# Reading a Binding Site Through Its Side Chains: A Minibinder Against a Twin-Arginine Signal Protein

The most distinctive feature of this site is a tryptophan on a target loop, a broad aromatic surface that a binder can cover. Around it lie many acidic side chains and a few tyrosines. The target is annotated as a twin-arginine translocation pathway signal protein; signals of this kind direct folded proteins across bacterial membranes.

Target sequence: MTNQITRRTILAAAPALACGPSVSMAAPHDPLPAWFEEWKKLQHGVDNEDLEYEDCAATLLDLEEKICTTPPATRLGAIAQLEYAMDDFGDYLFGNIWKDHDRKLFANLLTGLKAGV

Starting minibinder, 92 residues: GLKEIRKKLKEKAEELKKEVDEIFEENKGKSFEDRYKEAEKVLNRLKKEGFKLIGKETKDPDHIYYASKKLLKLLGRAFREEIKEQQEKENQ

Here is the predicted structure of the unmutated complex.
Amino acid sequence: MTNQITRRTILAAAPALACGPSVSMAAPHDPLPAWFEEWKKLQHGVDNEDLEYEDCAATLLDLEEKICTTPPATRLGAIAQLEYAMDDFGDYLFGNIWKDHDRKLFANLLTGLKAGV
Amino acid sequence: GLKEIRKKLKEKAEELKKEVDEIFEENKGKSFEDRYKEAEKVLNRLKKEGFKLIGKETKDPDHIYYASKKLLKLLGRAFREEIKEQQEKENQ
């Protein structure tokens, strides 16, 4: 087992994880990366006018809630949460845009997490 | 609907870029920080104008939520990009 869902496992786990929503067999699977990818696809589709917001609104709001309120179980989940925050909030939550320290800090943190430090 | 609102918000972001450019060109005798502070006032004014525009165009709470975030993202991105361009001009 498993030490921490080996850092490479996410690439191999794409298909067929959904046996049905009523069953959780406690694999130390972290849904945050998949939730962020789905959020990103829908959000960018709406922003690019490839999708209608009315068709996506309930799903987008649900994904945003889950991403923001679910503690990560893995480093890849924490990375996904930080990437979500930078995508959805990073353009307007930062104070001093002239120095840009907030975005630089979060980008450096993201880089460190991806590198395993 | 949201398509028309999104178009008007994009126009606000272009207006921001233009006004920031004008501030930096017209105030070259002042420090970068003083020009940045003046540009920040324009950003805040255009945010207020954008919120008024959203409220005029829709009463749907979901549309207001989406459009308000889109306004902030568009203006914030445009302002950040423009300030960085002005910083690069200063460093040449």

The tryptophan is the target's Trp98. Nearby loops carry Asp91, Tyr92, Ile97 and Asp100, while target helices present Asp47, Tyr53, Glu54, Leu61, Glu64 and Asp88. The binder answers mostly with its long helix 3, helped by helix 1 near the target's Glu49 and Tyr53 and by helix 2 near Trp98.

Both the complexes and the binding effects described here are computed from models, not measured in a laboratory. Each round applies its changes to the running best, which is replaced only when predicted affinity increases.

## Helix 3 and the acidic face

Round 1 places isoleucine at Arg6 in helix 1, glutamine at Glu40 in helix 2, and tyrosine at both Asp62 and Lys84 in helix 3. Predicted affinity is essentially unchanged, so the running best stays. Arg6 had paired with the target's Glu49 and hydrogen-bonded to the backbone of Val46; Ile6 makes no steady contact. Tyr62 extends the old packing on the target's Tyr53 to Ala57 and Leu61, and its backbone hydrogen-bonds to Tyr53. Gln40 only brushes the target's Asn96, and position 84 stays clear of the target. The larger surface at Tyr62 may offset the lost charge pairing.

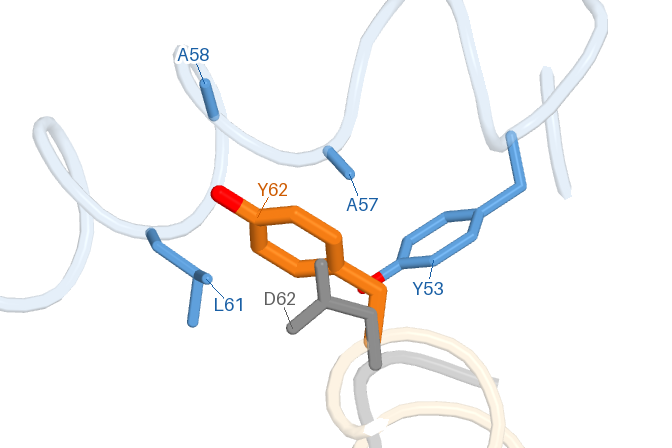
Tyrosine in place of the binder's Asp62, near the target's Tyr53, Ala57 and Leu61; old side chain gray, new one orange, target residues blue. Each close-up shows one of several predicted models, with close polar atoms joined by dashes; some don't hold up in repeat predictions, and the text doesn't count them.

Round 2 brings arginine in place of Lys10 (helix 1), and aspartate in place of Lys69 and Lys84 (helix 3). Predicted affinity decreases sharply, and the changes are dropped. Lys69 had bridged two target acids, Glu64 and Asp88; Lys10 and Lys84 had touched nothing. The new complex is not modelled reliably enough to read its contacts, but a negative Asp69 would probably be repelled by those acids.

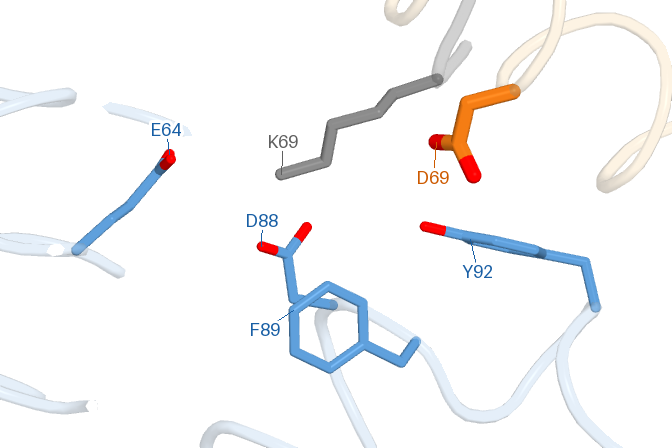
Aspartate in place of the binder's Lys69, laid onto the earlier design's pose, with the target's Glu64, Asp88, Phe89 and Tyr92.

Round 3 combines arginine in place of Lys3 (helix 1), serine in place of Tyr36 (helix 2) and histidine in place of Lys73 (helix 3). Predicted affinity decreases, so the running best stands. Arg3 adds a salt bridge to the packing on the target's Glu49, and Ser36 still packs on Trp98, though with a much smaller side chain. His73 gives up the salt bridge with the target's Asp88 and the packing on Tyr92 for a hydrogen bond to Asp91. Losing the lysine's full charge beside Asp88 may contribute, but the three changes cannot be separated.

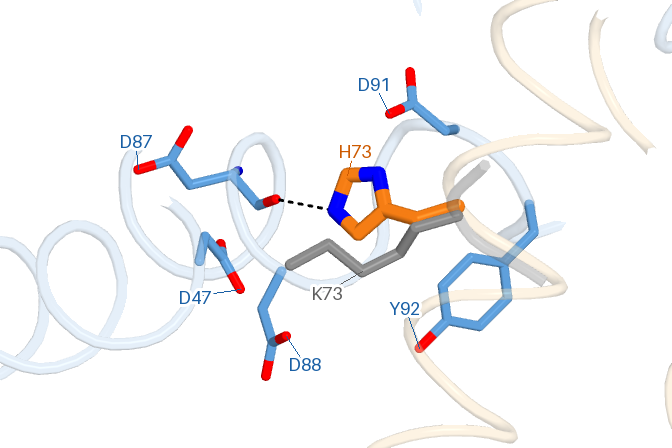
Histidine in place of the binder's Lys73, with the target's Asp88, Asp91 and Tyr92.

## The far end of helix 3, by Asp100 and Arg103

Round 4 puts arginine in place of both Lys3 and Glu40, and tyrosine in place of Arg80 in helix 3. Predicted affinity decreases, and nothing is kept. Arg3 now forms a salt bridge with the target's Glu49, while Arg40 merely grazes Asn96. Arg80 had paired with the target's Asp100, hydrogen-bonded to the backbone of Gly90 and packed on Ile97, despite sitting close to the like-charged Arg103. Tyr80 packs only on Arg103. The uncharged tyrosine cannot replace the salt bridge, a possible part of the loss.

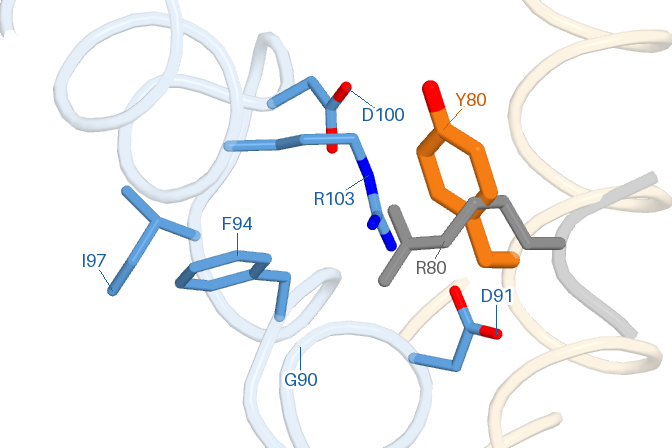
Tyrosine in place of the binder's Arg80, with the target's Ile97, Asp100 and Arg103.

Round 5 tries phenylalanine in place of Lys70, histidine in place of Arg80 and lysine in place of Glu85, all in helix 3. Predicted affinity barely moves, and the running best remains. Phe70 packs on the target's Asp47 where Lys70 had formed a salt bridge, but the binder's Lys73 now pairs with that aspartate. His80 keeps the packing on the target's Ile97 and Arg103 and hydrogen-bonds to Asp100. Position 85 has no contact either way. Polar contact with Asp100 survives the swap, which may help explain the even result.

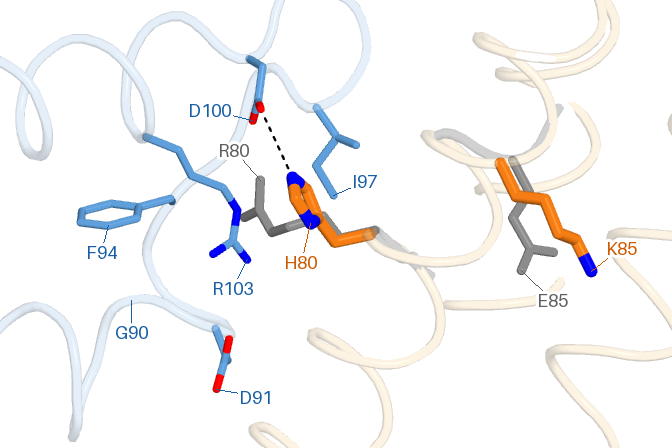
Histidine in place of the binder's Arg80 and lysine in place of Glu85, with the target's Ile97, Asp100 and Arg103.

## From Glu54 to the tryptophan loop

Round 6 swaps in glutamate for Asp21 and lysine for Glu22, both in helix 1, and valine for His63 at the start of helix 3. Predicted affinity is again about level, and the changes are not carried forward. Positions 21 and 22 do not meet the target before or after. His63 had packed on and hydrogen-bonded to the target's Glu54; Val63, which has no polar side-chain group, only skims Tyr53 and Glu54. That hydrogen bond therefore seems to matter little in the prediction.

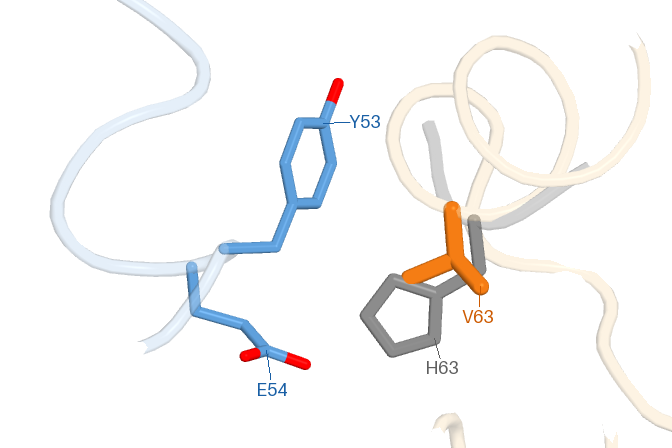
Valine in place of the binder's His63, with the target's Tyr53 and Glu54.

Round 7 sets leucine in place of Phe32 (helix 2), tyrosine in place of Lys70 and alanine in place of Gln87 (both helix 3). Predicted affinity holds steady, and the running best is retained. Leu32 and Ala87 still pack on the target's Trp98, although Gln87's hydrogen bond to that residue's backbone is gone. Tyr70 packs on the target's Asp47 instead of pairing with it, while Lys73 picks up that salt bridge. This compensation by a neighboring lysine may keep the balance.

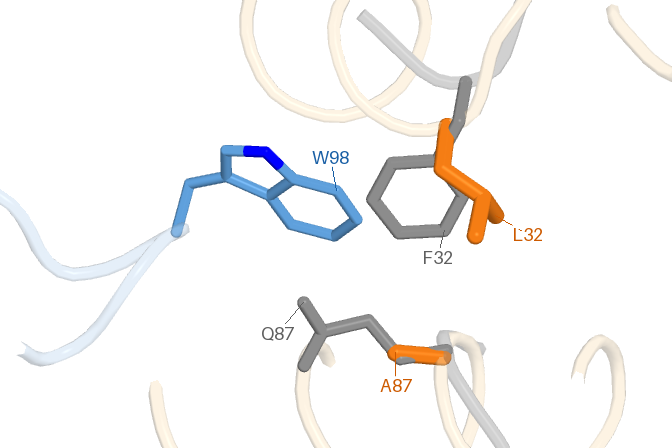
Alanine in place of the binder's Gln87 and leucine in place of Phe32, against the target's Trp98.

Round 8 makes four changes: phenylalanine in place of Leu2 (helix 1), alanine in place of Phe32 and glutamine in place of Tyr36 (helix 2), and leucine in place of His63 (helix 3). Predicted affinity increases greatly, and all four carry forward in a new running best. Phe2 still packs on the target's Tyr53, and its backbone gains a hydrogen bond to Glu54. Leu63 exchanges its predecessor's Glu54 contacts for packing on Tyr53. Ala32 still packs on the target's Trp98, but Gln36 makes only slight contact there. More nonpolar surface against Tyr53 is a plausible source of the gain, though no single change can claim it.

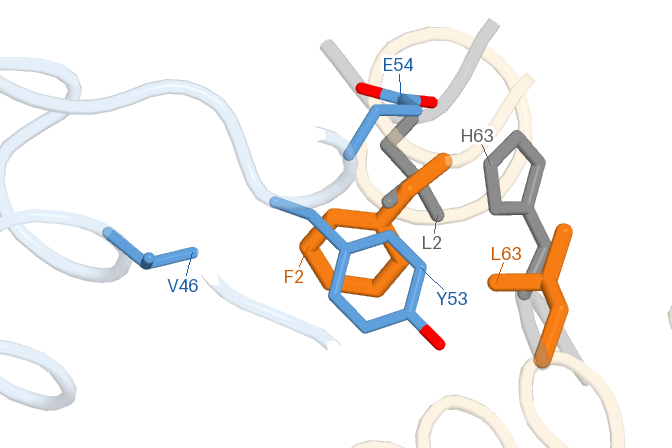
Phenylalanine in place of the binder's Leu2 and leucine in place of His63, with the target's Val46, Tyr53 and Glu54.

## The Tyr53 patch and its neighbors

Round 9 returns leucine in place of Phe2 and adds glutamate in place of Leu53 (helix 2), tyrosine in place of Lys70 and alanine in place of Gln87. Predicted affinity falls steeply, and Phe2 stays in the running best. Leu2 keeps the packing on the target's Tyr53 but not the backbone hydrogen bond to Glu54. Tyr70 scarcely meets the target's Asp47, and Ala87 packs on Trp98 without the former hydrogen bond. Position 53 never contacts the target; a charge there might disturb the binder itself, but the contacts cannot show this.

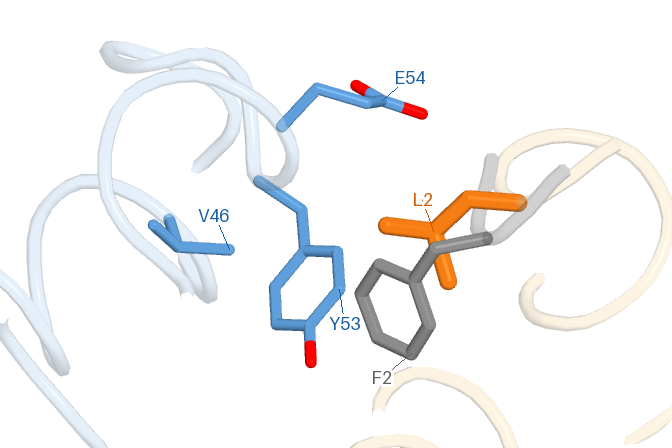
Leucine in place of the binder's Phe2, with the target's Val46, Tyr53 and Glu54.

Round 10 introduces isoleucine in place of Gln36, tryptophan in place of Tyr66 (helix 3) and serine in place of Lys73. Predicted affinity drops heavily, and the changes are discarded. Ile36 actually packs more firmly on the target's Trp98. Trp66 keeps the packing on Tyr53 but loses Tyr66's hydrogen bond to the target's Gln43. Ser73 hydrogen-bonds to Asp91 and still packs on Tyr92, yet, being uncharged, it cannot form the old salt bridge with Asp88, which may add to the loss.

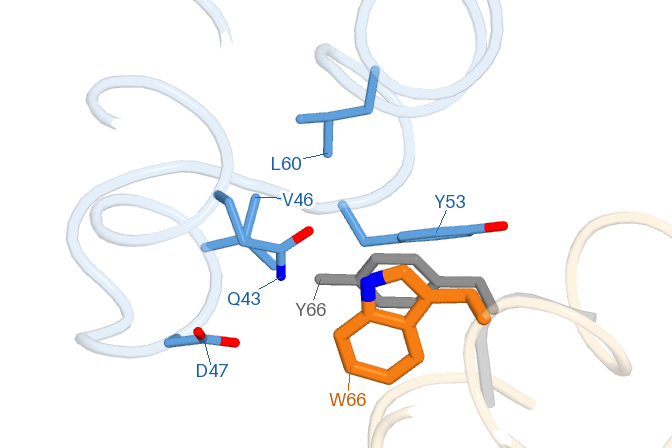
Tryptophan in place of the binder's Tyr66, with the target's Gln43 and Tyr53.

Round 11 tests tyrosine in place of Phe2, valine in place of Leu63, phenylalanine in place of Tyr65 and methionine in place of Leu72, the last three in helix 3. Predicted affinity decreases, less severely than in the previous round, and the running best is unchanged. Tyr2 reproduces Phe2's contacts, Val63 still packs on the target's Tyr53, and Met72 still packs on Tyr92. Phe65 is the clear difference: without a hydroxyl it cannot hydrogen-bond to the target's Glu64, and its packing on Leu61 and Glu64 disappears too. That loss probably contributes.

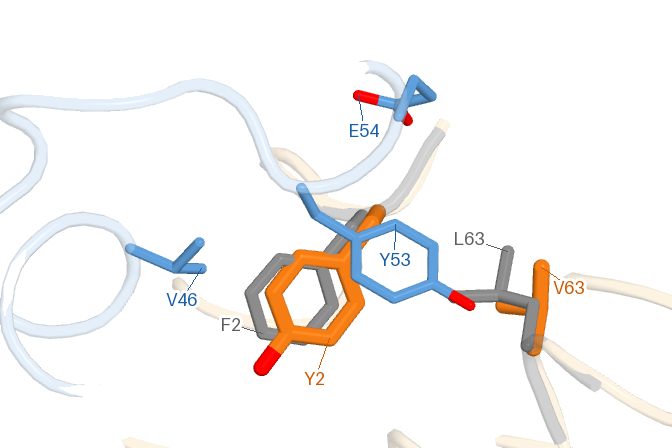
Tyrosine in place of the binder's Phe2 and valine in place of Leu63, with the target's Val46, Tyr53 and Glu54.

Round 12 pairs isoleucine in place of Phe2 with leucine in place of Ala32 and phenylalanine in place of Ile83 (helix 3). Predicted affinity decreases strongly, so none is adopted. Ile2 packs on the target's Tyr53 but loses the backbone hydrogen bond to Glu54. Leu32 still packs on Trp98, and Phe83 on Ile97 and Trp98, just as their predecessors did. The contacts alone do not account for so large a fall.

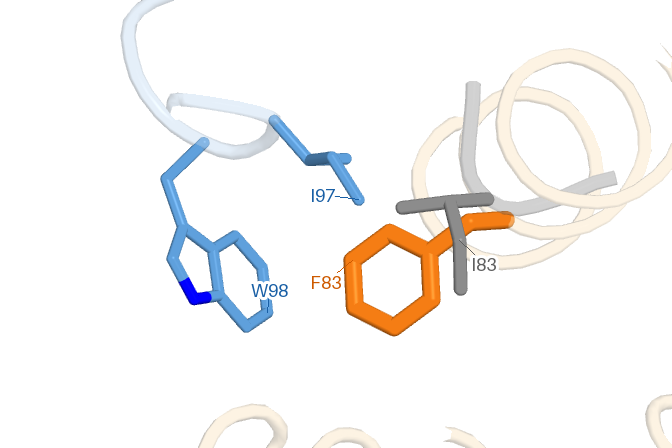
Phenylalanine in place of the binder's Ile83, with the target's Ile97 and Trp98.

## Charged and polar anchors

Round 13 has lysine in place of Phe2, valine in place of Tyr66, asparagine in place of Lys69 and lysine in place of Arg77 (helix 3). Predicted affinity plunges, and the running best persists. The model gives no dependable placement for the new side chains. Before the changes, Phe2 and Tyr66 packed on the target's Tyr53, Lys69 paired with Glu64 and Asp88, and Arg77 paired with Asp91. Uncharged Asn69 cannot restore the two salt bridges, a likely contributor.

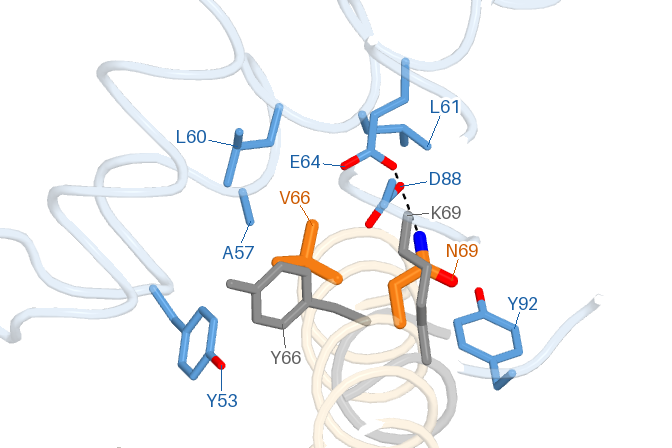
Valine in place of the binder's Tyr66 and asparagine in place of Lys69, with the target's Tyr53, Glu64, Asp88 and Tyr92.

Round 14 uses glutamate in place of Phe2, asparagine in place of Arg6 and tyrosine in place of Leu63. Predicted affinity decreases markedly, and the changes are left behind. Again the modelled interface is too uncertain for new contacts to be read. Phe2 and Leu63 had packed on the target's Tyr53, and Arg6 had paired with Glu49. A negative Glu2 so near the target's Glu54 is probably unfavorable.

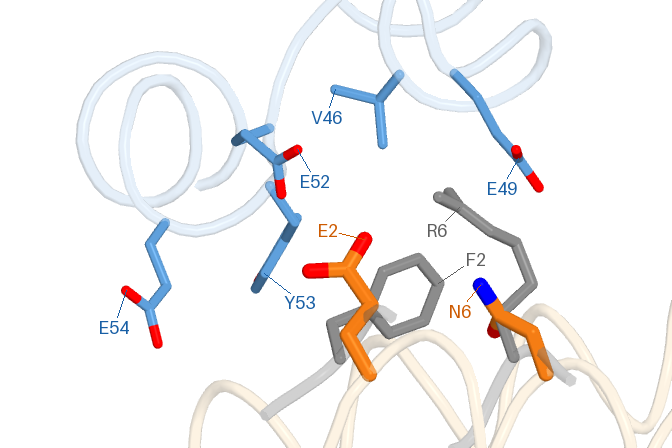
Glutamate in place of the binder's Phe2 and asparagine in place of Arg6, with the target's Val46, Glu49, Tyr53 and Glu54.

Round 15 consists of alanine in place of Gly1, arginine in place of Lys69 and glutamate in place of Arg80. Predicted affinity again falls far, and the running best holds. Ala1's backbone hydrogen-bonds to the target's Glu54, which Gly1 only grazed. Arg69 keeps both salt bridges, with Glu64 and Asp88, and gains hydrogen bonds to Tyr92 and the backbone of Asp88. Glu80 pairs with the target's Arg103 but now sits near the like-charged Asp100, a probable cost.

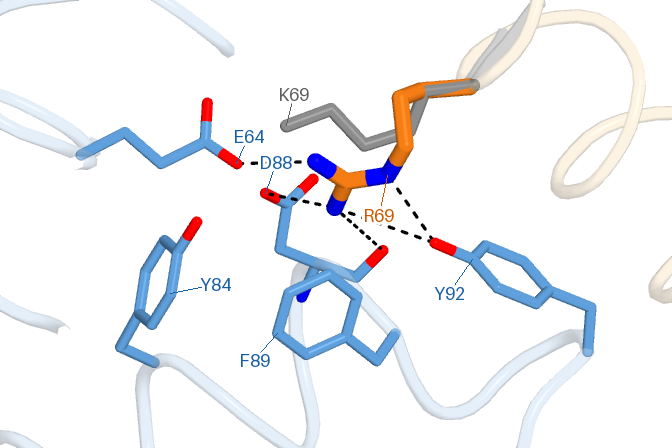
Arginine in place of the binder's Lys69, with the target's Glu64, Asp88, Phe89 and Tyr92.

Round 16 joins alanine in place of Lys12 (helix 1), leucine in place of Lys70 and tyrosine in place of Arg80. Predicted affinity increases, and all three changes enter a new running best. Position 12 has no target contact before or after, and Leu70 simply gives up the salt bridge with the target's Asp47. Tyr80 packs on the target's Ile97, Asp100 and Arg103 and hydrogen-bonds to Asp100, a fuller set of contacts than the same residue made in round 4. Those contacts may help, but the companion changes and the altered background prevent a firm assignment.

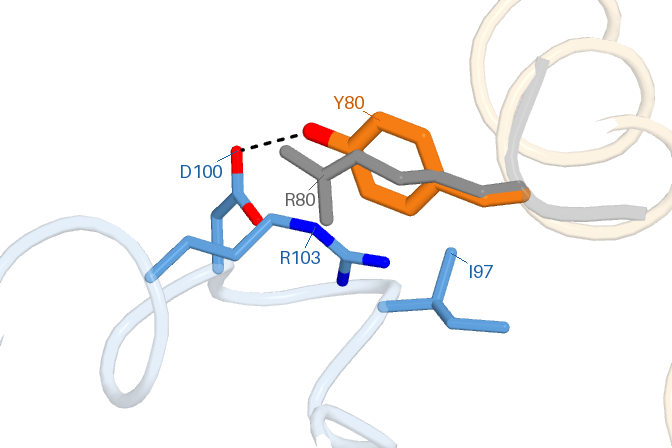
Tyrosine in place of the binder's Arg80, with the target's Ile97, Asp100 and Arg103.

## The center of helix 3

Round 17 substitutes lysine for Ala32, phenylalanine for Tyr65, and aspartate for both Tyr66 and Arg77. Predicted affinity collapses, and the running best is kept. The new contacts cannot be trusted. The old ones were packing on the target's Trp98 by Ala32, hydrogen bonds to Glu64 and Gln43 by the two tyrosines, and a salt bridge with Asp91 by Arg77. Asp77 would place negative charge against that aspartate, a likely penalty.

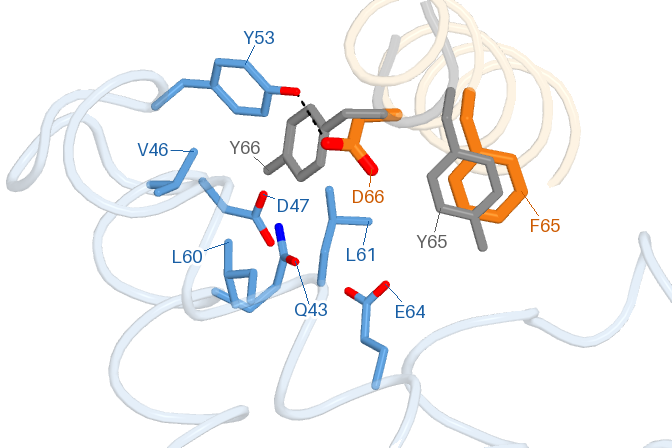
Aspartate in place of the binder's Tyr66 and phenylalanine in place of Tyr65, with the target's Gln43, Tyr53, Leu61 and Glu64.

Round 18 installs arginine in place of Gln36, glutamate in place of Leu72 and aspartate in place of Lys73. Predicted affinity decreases drastically, and the changes are rejected. Gln36 had touched the target's Ile97 and Trp98 only lightly, Leu72 had packed on Tyr92, and Lys73 had packed there too while pairing with Asp88. No reliable new interface emerges. Two added negative charges close to the target's acidic face probably work against binding.

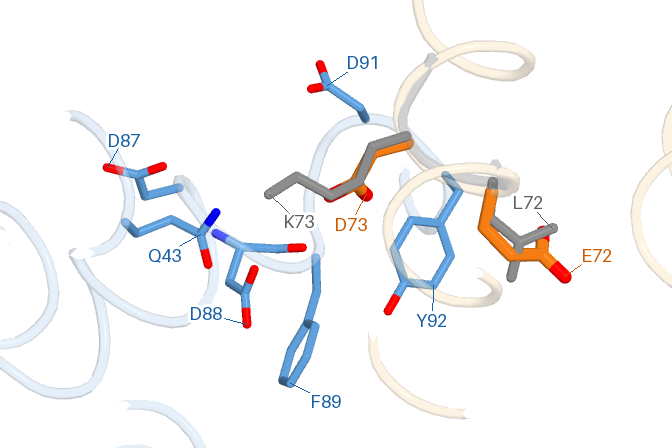
Aspartate in place of the binder's Lys73 and glutamate in place of Leu72, laid onto the earlier design's pose, with the target's Asp88, Asp91 and Tyr92.

## The finished interface

The overall best is the design from round 16, with a predicted affinity far above the start's. It carries Phe2, Ala12, Ala32, Gln36, Leu63, Leu70 and Tyr80.

Final design: GFKEIRKKLKEAAEELKKEVDEIFEENKGKSAEDRQKEAEKVLNRLKKEGFKLIGKETKDPDLIYYASKLLLKLLGRAFYEEIKEQQEKENQ

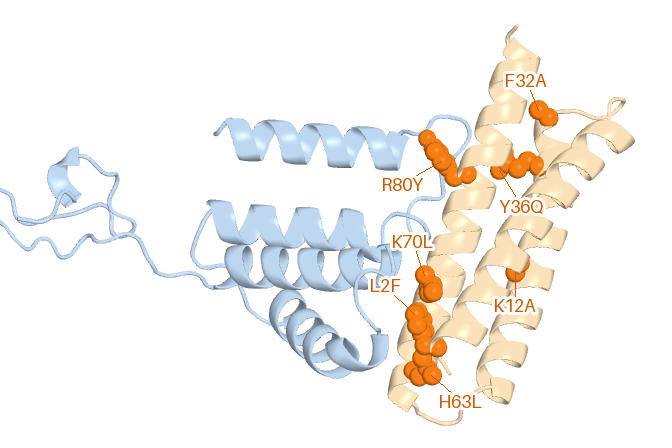
The whole final complex, target pale blue and binder pale orange, with the side chains that differ from the start as orange spheres.

## What this target wants from a binder

The predictions favor positive charge where helix 3 meets the acidic face. Lys69 serves the target's Glu64 and Asp88, Lys73 serves Asp88, and Arg77 serves Asp91. Every replacement tried at these positions accompanies a decrease, always alongside other changes. Even arginine at 69 does so, which means charge alone may not suffice. Acidic residues look especially poor here. Lys70 is different: its salt bridge with Asp47 appears dispensable, since leucine there is part of the best design.

Around the target's Tyr53, the predictions favor nonpolar or aromatic side chains: Phe2, Leu63 and Tyr66. Leucine, isoleucine, tyrosine, lysine and glutamate at position 2 all coincide with losses from the Phe2 design, though never in isolation. Tyr65 and Tyr66 also offer hydrogen bonds to Glu64 and Gln43, and no substitute for either keeps predicted affinity up.

At Trp98, bulk is not obviously better. Small Ala32 belongs to the best design, with Ile83 and Gln87 covering the same ring, whereas larger or charged residues at 32 accompany losses from that background. Near Asp100 and Arg103, tyrosine at position 80 is favored in the final setting, but its earlier decrease shows how much company matters. Glutamate there is best avoided.

The broad lesson is to match the acids with lysine and arginine, cover Tyr53 with nonpolar surface, and keep the tyrosines that do both jobs. Since most changes were tested together, each of these preferences remains a prediction to be tested singly.